# Design review: a nanobody against a Nostoc winged helix-turn-helix domain

The target was a winged helix-turn-helix domain-containing protein from an unclassified Nostoc, and the sequence used may be just one domain of it. The site spanned a helix, neighbouring strands and a loop. The binder was a 114-residue nanobody, numbered sequentially rather than by an antibody scheme. All structures and outcomes here were computed, and none rests on a measured affinity.

Target sequence: MSWSLLQQNRKEKALLLESEQKRLQLVLLELIEQNAGRITVLQLAKKAEISTQLAKQYLDEKAKELNANFEVNEEGNVLYHFS

Starting nanobody: QVQLVETGGGLVQPGGSLRLSCTASGFTISGYDMTWYRQAPGKQRELVAVISGFGGITNYTDSVRGRFTISRDNTKNMVYLQMNSLKPEDTAVYYCNVLSSSSWGQGTQVTVSS

Modelled complex:
Amino acid sequence: MSWSLLQQNRKEKALLLESEQKRLQLVLLELIEQNAGRITVLQLAKKAEISTQLAKQYLDEKAKELNANFEVNEEGNVLYHFS
Amino acid sequence: QVQLVETGGGLVQPGGSLRLSCTASGFTISGYDMTWYRQAPGKQRELVAVISGFGGITNYTDSVRGRFTISRDNTKNMVYLQMNSLKPEDTAVYYCNVLSSSSWGQGTQVTVSS
């Protein structure tokens, strides 16, 4: 694969990731509004129709970005609290 | 086999510091939420600190917030708990674990006494 083709593939992948990131952000904002800022991995995975692993990674990164609380309940389930 | 080994406990005076280490083997901690729990004599095991699998987000129980710091080094497959301004109430056996695991190691004893 030539250097130019590798550059083109990276740009296409970045564009697809940007579109998916925008979609996930819209879903997350809707969930925040609907749940008073308290979001689970399962809620995002279900609503965005993505794997729980991808939802977990997305929520961890967004919680860092938005300074959300990372809470653990008695059953060991994680709750993200966005203000 | 999956194993988490806690070290670094000991006897320390009030106001002192200790750094606990947790060494994982049999799996890589990258991507897992990692925790420290503690259990004082006659009490239930309680969550002390958690660090997320991605992004390094942390949280703490109220009684240790501002004094304890959880951190991780995925390249060494280790988790740490820096404990500052120790109080007698921090005396307990400390356990490292993957969040939601029911499998516990031996822990490391921390005793804060004058």

In the starting model, the binder's CDR2 lay against the target's helix, from Gln57 to Lys64, and against its strand residues Phe70 and Val72. Asp33 in CDR1 formed a salt bridge with target Lys56, while CDR3 reached target Val72 and Gly76. Each trial made replacements in the binder and was compared with the incumbent, the best design up to that point.

## Trial 1: N59P

N59P was inferior by the score. The binder's Asn59, in CDR2, had hydrogen-bonded to the backbone of target Phe70, and the variant could not be placed with confidence. Proline cannot supply that bond and also constrains the chain, so either effect may have mattered.

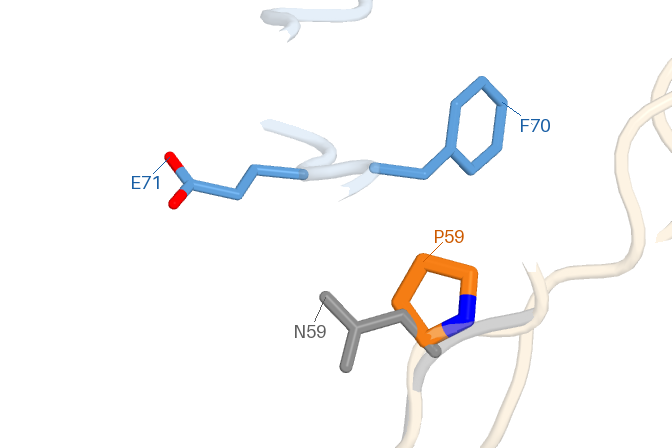
N59P laid onto the earlier pose near target Phe70 and Glu71, with the old side chain gray, the new one orange and target residues blue. These views use one predicted model apiece and draw its polar contacts as dashes; the text follows the consensus of the predictions, so the two can differ.

## Trial 2: V50W/F54Q

With V50W/F54Q, the modelled interface deteriorated. In CDR2, Val50 had packed against target Phe70 and Val72, while Phe54 had rested on target Gln57 and Asp60 and bonded to the latter through its backbone. No reliable pose emerged. Crowding by tryptophan and loss of the ring at 54 were both plausible causes.

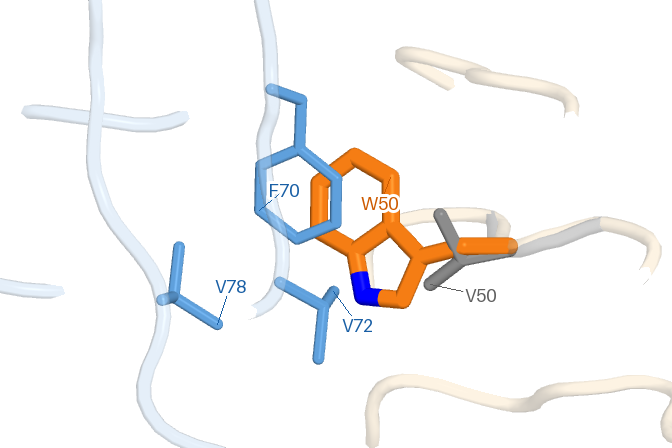
V50W superimposed on the earlier pose, with target Phe70, Val72 and Val78.

## Trial 3: N59L

N59L came out behind in the prediction, with its placement uncertain. Leucine is about the size of asparagine but has no amide to bond with the target's Phe70 backbone, which suggested that filling the space was insufficient.

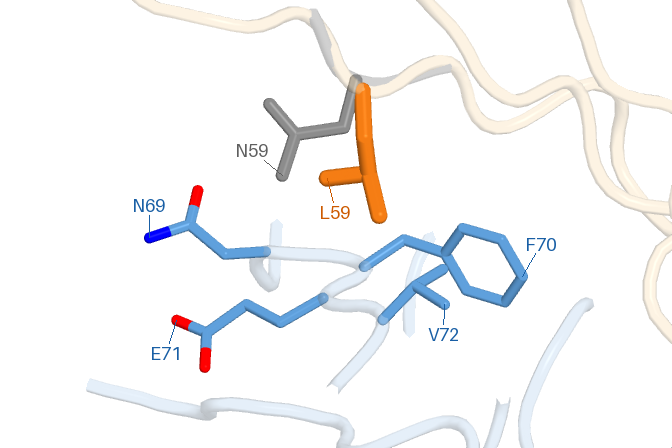
N59L laid onto the earlier pose beside target Asn69, Phe70, Glu71 and Val72.

## Trial 4: G55D

G55D was a predicted loss. The binder's Gly55, in CDR2, had only grazed target Lys64, and the variant had no dependable pose. Although aspartate could in principle pair with that lysine, it would also approach the target's Asp60 and Glu61, making charge repulsion a reasonable inference.

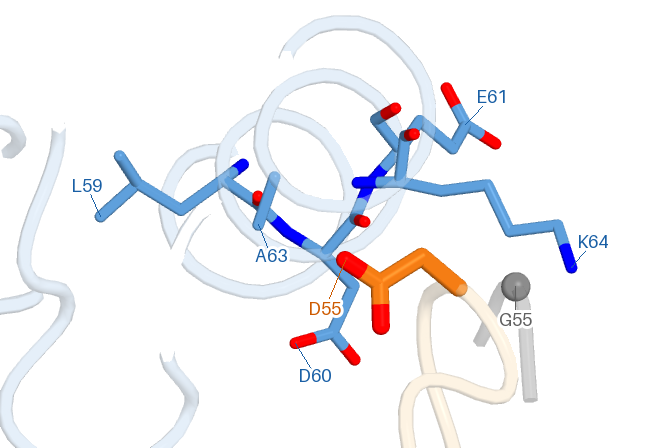
G55D superimposed on the earlier pose, with target Asp60, Glu61, Ala63 and Lys64.

## Trial 5: G53Q/N59D

G53Q/N59D was predicted to bind more weakly, and its pose was unresolved. Gly53 in CDR2 had made marginal contact with target Lys56 and Asp60, and glutamine added bulk there. Aspartate at 59 kept the shape of asparagine but lost its ability to donate a hydrogen bond to the target's Phe70 backbone. Their effects could not be separated.

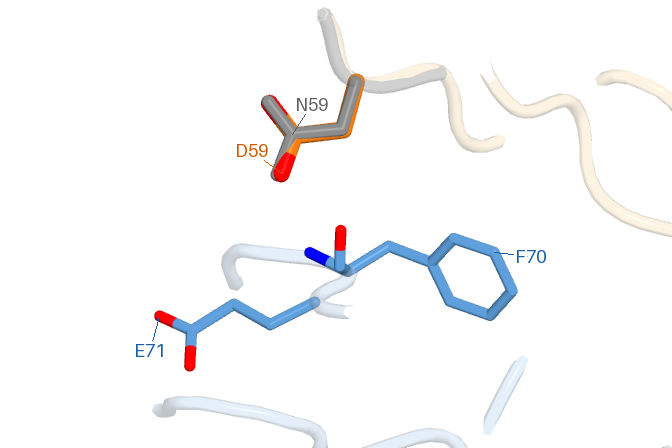
N59D laid onto the earlier pose near target Phe70 and Glu71.

## Trial 6: I57F/L99G

I57F/L99G scored as inferior and gave no trustworthy complex. Ile57 in CDR2 had nestled among target Asp60, Ala63, Lys64 and Phe70, while Leu99 in CDR3 had covered target Val72. One replacement enlarged a hydrophobic side chain and the other removed one, so either could have disturbed the fit.

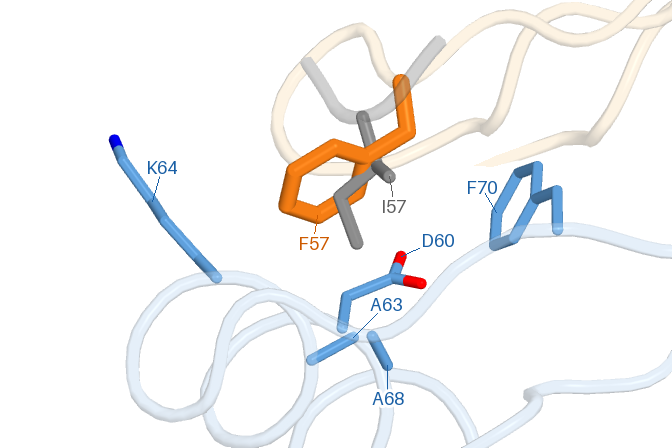
I57F with target Asp60, Ala63, Lys64, Ala68 and Phe70.

## Trial 7: N59T

Under N59T the modelled interface deteriorated, again without a convincing pose. Threonine can donate a hydrogen bond, but it is shorter than asparagine and may not have reached the target's Phe70 backbone. Taken together, the variants at 59 suggested a need for both the length and the donor group of asparagine.

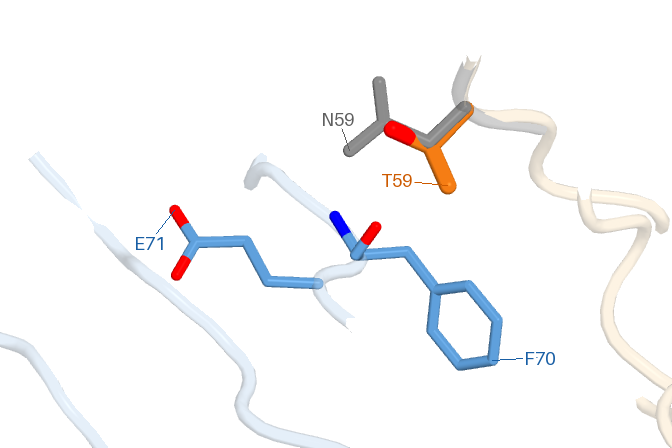
N59T superimposed on the earlier pose beside target Phe70 and Glu71.

## Trial 8: S52V/L99R

S52V/L99R brought a predicted loss, and the binder's position was left in doubt. Ser52 in CDR2 had lain against target Phe70, and Leu99 against target Val72. Valine removed a hydroxyl, while arginine brought charge to a nonpolar contact. Neither could be singled out as the cause.

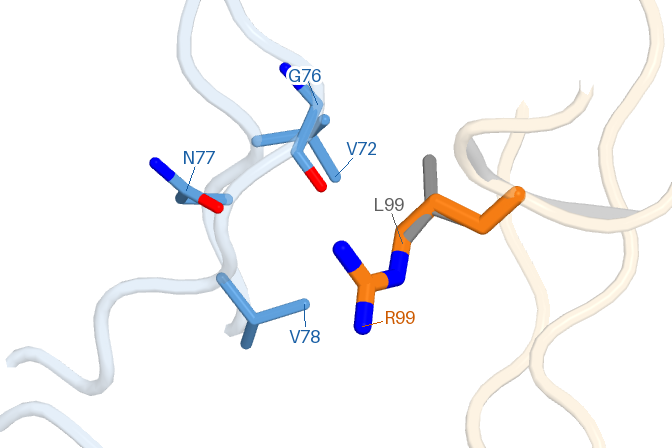
L99R laid onto the earlier pose, with target Val72, Gly76, Asn77 and Val78.

## Trial 9: F54L

F54L fell behind in the prediction and could not be positioned reliably. Leucine retained hydrophobic character but gave up the flat ring that had covered target Gln57 and Asp60. Shape therefore seemed to matter on this stretch of helix.

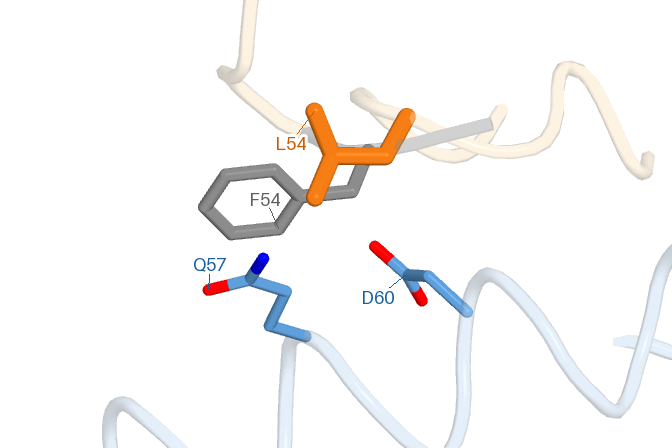
F54L beside target Gln57 and Asp60.

## Trial 10: V50Y

V50Y was predicted to bind more weakly, with no well-defined pose. Like tryptophan earlier, tyrosine put a large ring where a compact valine had met target Phe70 and Val72, and there was probably too little room. The starting design remained the incumbent.

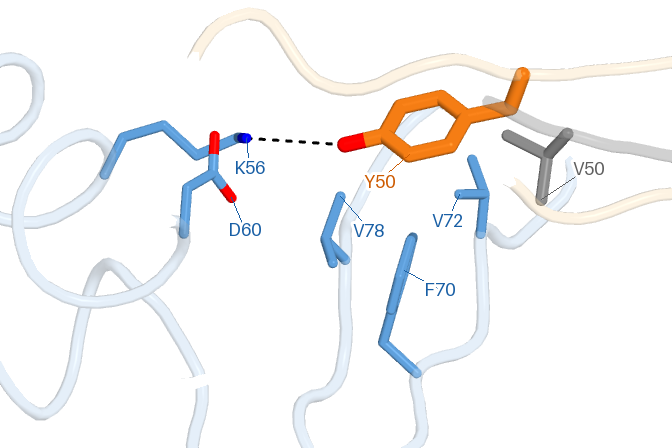
V50Y with target Lys56, Asp60, Phe70, Val72 and Val78.

## Trial 11: F54Y/I57L

F54Y/I57L was superior by the score and became the incumbent. The binder's Tyr54 kept the packing on target Gln57 and Asp60 and the backbone hydrogen bond to Asp60. Leu57 met the same target residues as isoleucine had: Asp60, Ala63, Lys64 and Phe70. Elsewhere, the binder's Asp33 lost its packing on target Phe70. These contacts did not explain the gain, and neither replacement could claim it alone.

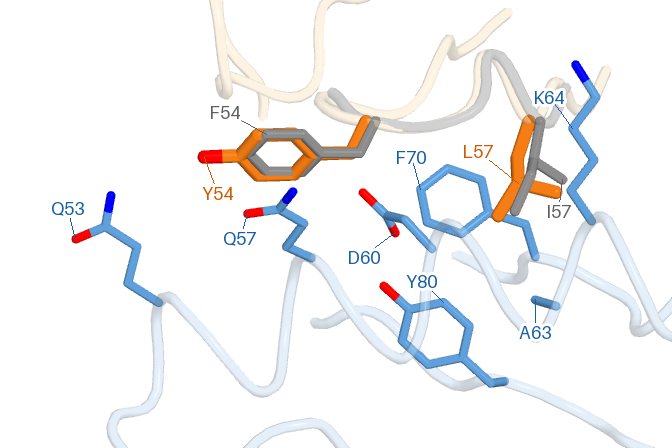
F54Y/I57L with target Gln53, Gln57, Asp60, Ala63, Lys64, Phe70 and Tyr80.

## Trial 12: S100N

S100N produced a large predicted gain and was carried forward. Ser100 in CDR3 had hydrogen-bonded to the backbone of target Gly76, and asparagine preserved that bond while also packing against the residue. Glycine leaves its backbone accessible, so the longer polar side chain probably made a closer fit.

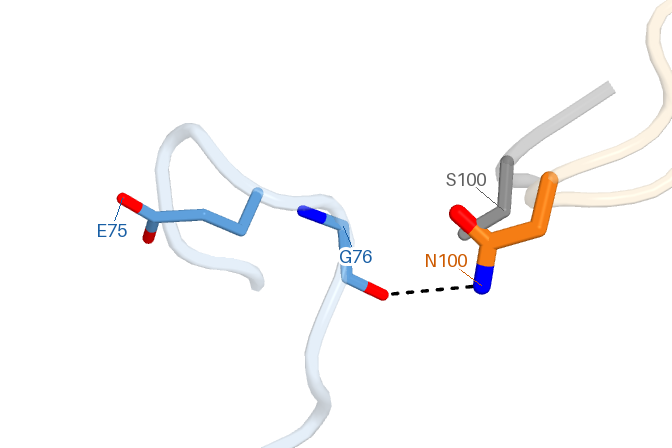
S100N beside target Glu75 and Gly76.

## Trial 13: G55A

With G55A the modelled interface improved greatly, and the replacement joined the incumbent. Where glycine had merely brushed target Lys64, alanine packed against both Lys64 and Asp60 and formed a backbone hydrogen bond to Asp60.

Neighbouring contacts shifted too. The binder's Ser52 gained a hydrogen bond to target Asp60, and Tyr54 gained packing on target Lys56. The binder's Asp33 no longer sat close to the like-charged Asp60, and Leu57 stopped packing on it. A small, neutral methyl group apparently settled CDR2 around this carboxylate, without the extra negative charge that G55D had brought.

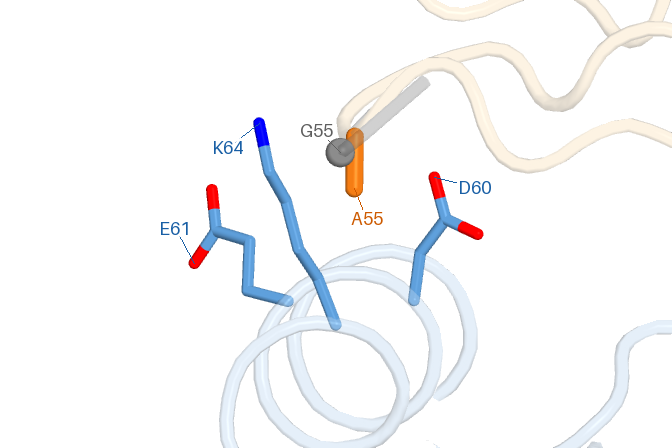
G55A with target Asp60, Glu61 and Lys64.

## Trial 14: G53S/N100S

G53S/N100S came out far behind in the prediction. The binder's Ser53 gained a backbone hydrogen bond to target Asp60, and Leu57 picked up contact with target Tyr80. Ser100 still bonded to the target's Gly76 backbone but no longer packed there. Undoing S100N probably contributed to the loss, although the share due to G53S remained unknown.

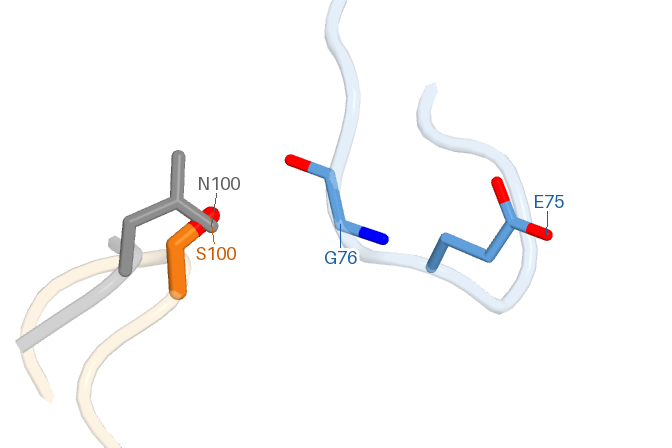
N100S beside target Glu75 and Gly76.

## Trial 15: G53H

G53H was predicted to bind much more weakly. Histidine, like glycine, only skimmed target Lys56 and Asp60, so the contacts offered no explanation. Every variant with a side chain at 53 had lost ground, perhaps because the loop needed the backbone freedom of glycine, though only this trial isolated the position.

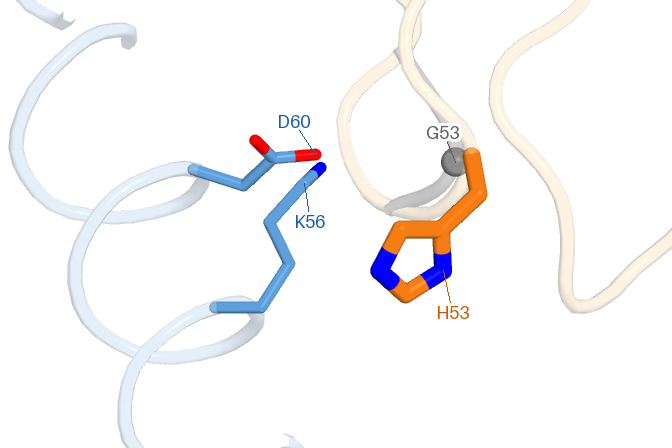
G53H near target Lys56 and Asp60.

## Trial 16: L99F

L99F was inferior by the score. Phenylalanine extended the binder's packing from target Val72 to Gly76 and Val78, but the adjacent Asn100 lost both its hydrogen bond and its packing at Gly76. The ring appeared to displace a contact worth more than those it added.

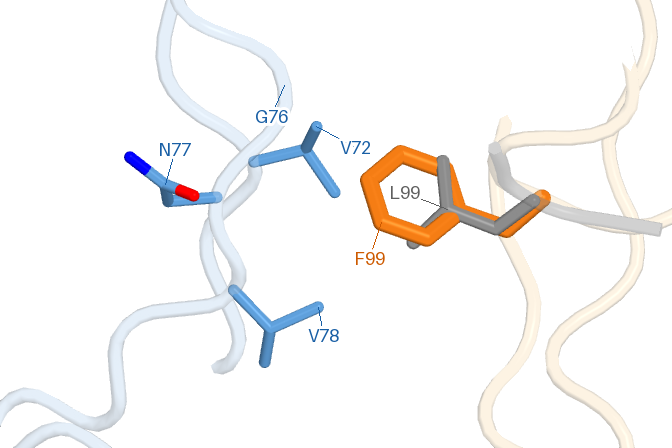
L99F with target Val72, Gly76, Asn77 and Val78.

## Trial 17: L57F

The modelled interface deteriorated sharply with L57F. Phenylalanine kept the contacts with target Lys64 and Phe70 but lost the one with Ala63. The rigid ring probably could not enter the space between helix and strand as leucine had, a reading also consistent with I57F/L99G.

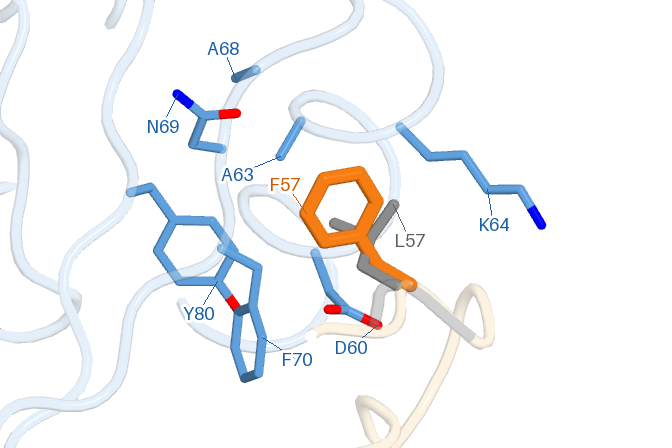
L57F with target Asp60, Ala63, Lys64, Phe70 and Tyr80.

## Trial 18: S52R

S52R was a large predicted loss. Serine had hydrogen-bonded to target Asp60 and packed on Phe70. Arginine formed a salt bridge with Asp60, bonded to target Tyr80 and packed on target Asp60, Phe70 and Val78. New hydrogen bonds also linked the binder's Gly31 backbone to target Lys56, and Tyr54 to target Gln53.

However, the arginine lay near the positive Lys56, the binder's Asp33 was again close to Asp60, and Ala55 lost its backbone bond to Asp60. Repulsion and a disturbed loop seemed to outweigh the additions.

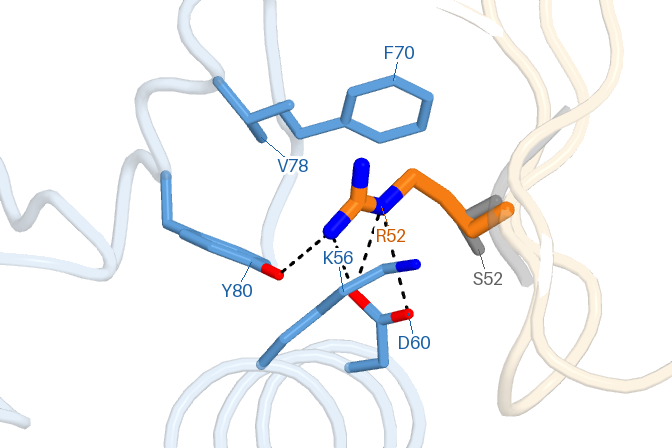
S52R with target Lys56, Asp60, Phe70, Val78 and Tyr80.

## Trial 19: Y54R

Y54R proved far inferior by the score and yielded no credible pose. Tyrosine had covered target Lys56, Gln57 and Asp60, with its backbone bonded to Asp60. Acidic target residues nearby might have suited arginine, but like glutamine and leucine it lacked an aromatic ring, the likeliest common explanation.

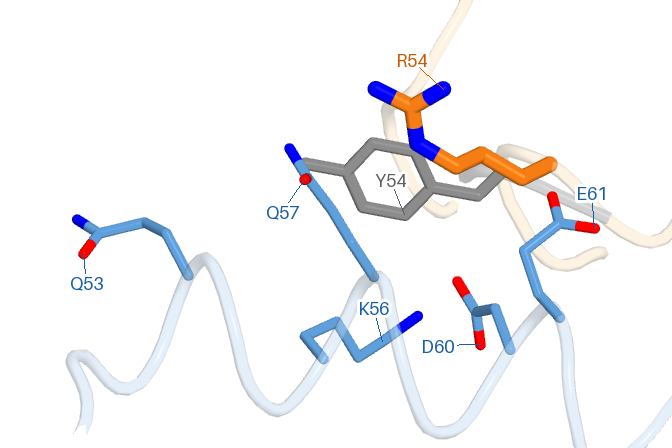
Y54R with target Gln53, Lys56, Gln57, Asp60 and Glu61.

## The final design

The best design came from trial 13 and carried F54Y/G55A/I57L/S100N. It was far superior to the start by the score, and its interface was predicted with confidence.

Final nanobody: QVQLVETGGGLVQPGGSLRLSCTASGFTISGYDMTWYRQAPGKQRELVAVISGYAGLTNYTDSVRGRFTISRDNTKNMVYLQMNSLKPEDTAVYYCNVLNSSSWGQGTQVTVSS

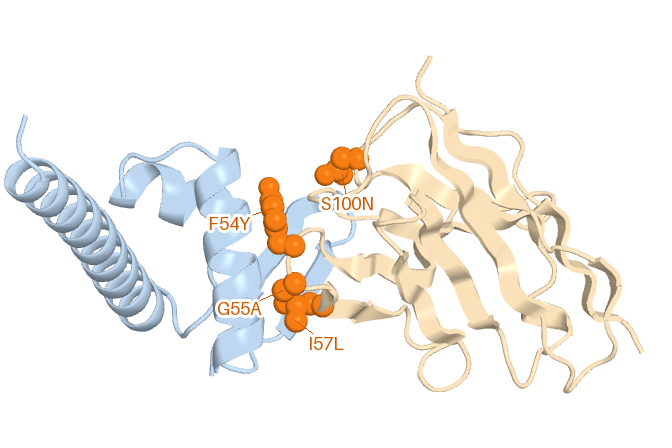
The final complex, with the target pale blue, the binder pale orange and side chains that differ from the start as orange spheres.

## What this target wants from a binder

On the target's helix, the predictions favored a CDR2 fitted closely around Asp60. That meant a small hydrogen-bonding serine at binder position 52, glycine at 53, an aromatic ring at 54 and alanine at 55. An aliphatic side chain at 57, leucine in the final design, suited the space beside target Ala63, Lys64 and Phe70. The binder's Asp33 supplied a salt bridge to target Lys56, but was never varied.

Along the strands and loop, the predictions favored compact hydrophobic residues, Val50 and Leu99, over target Val72, which the unvaried framework residue Leu47 also contacted. They favored asparagine at binder positions 59 and 100, bonding to the target backbone at Phe70 and Gly76 respectively.

The predictions argued against large rings at binder positions 50, 57 and 99, arginine at 52 or 54, aspartate at 55, and replacing Gly53 or Asn59. Added contacts did not pay when they came at the expense of the hydrogen bonds to target Asp60 or Gly76.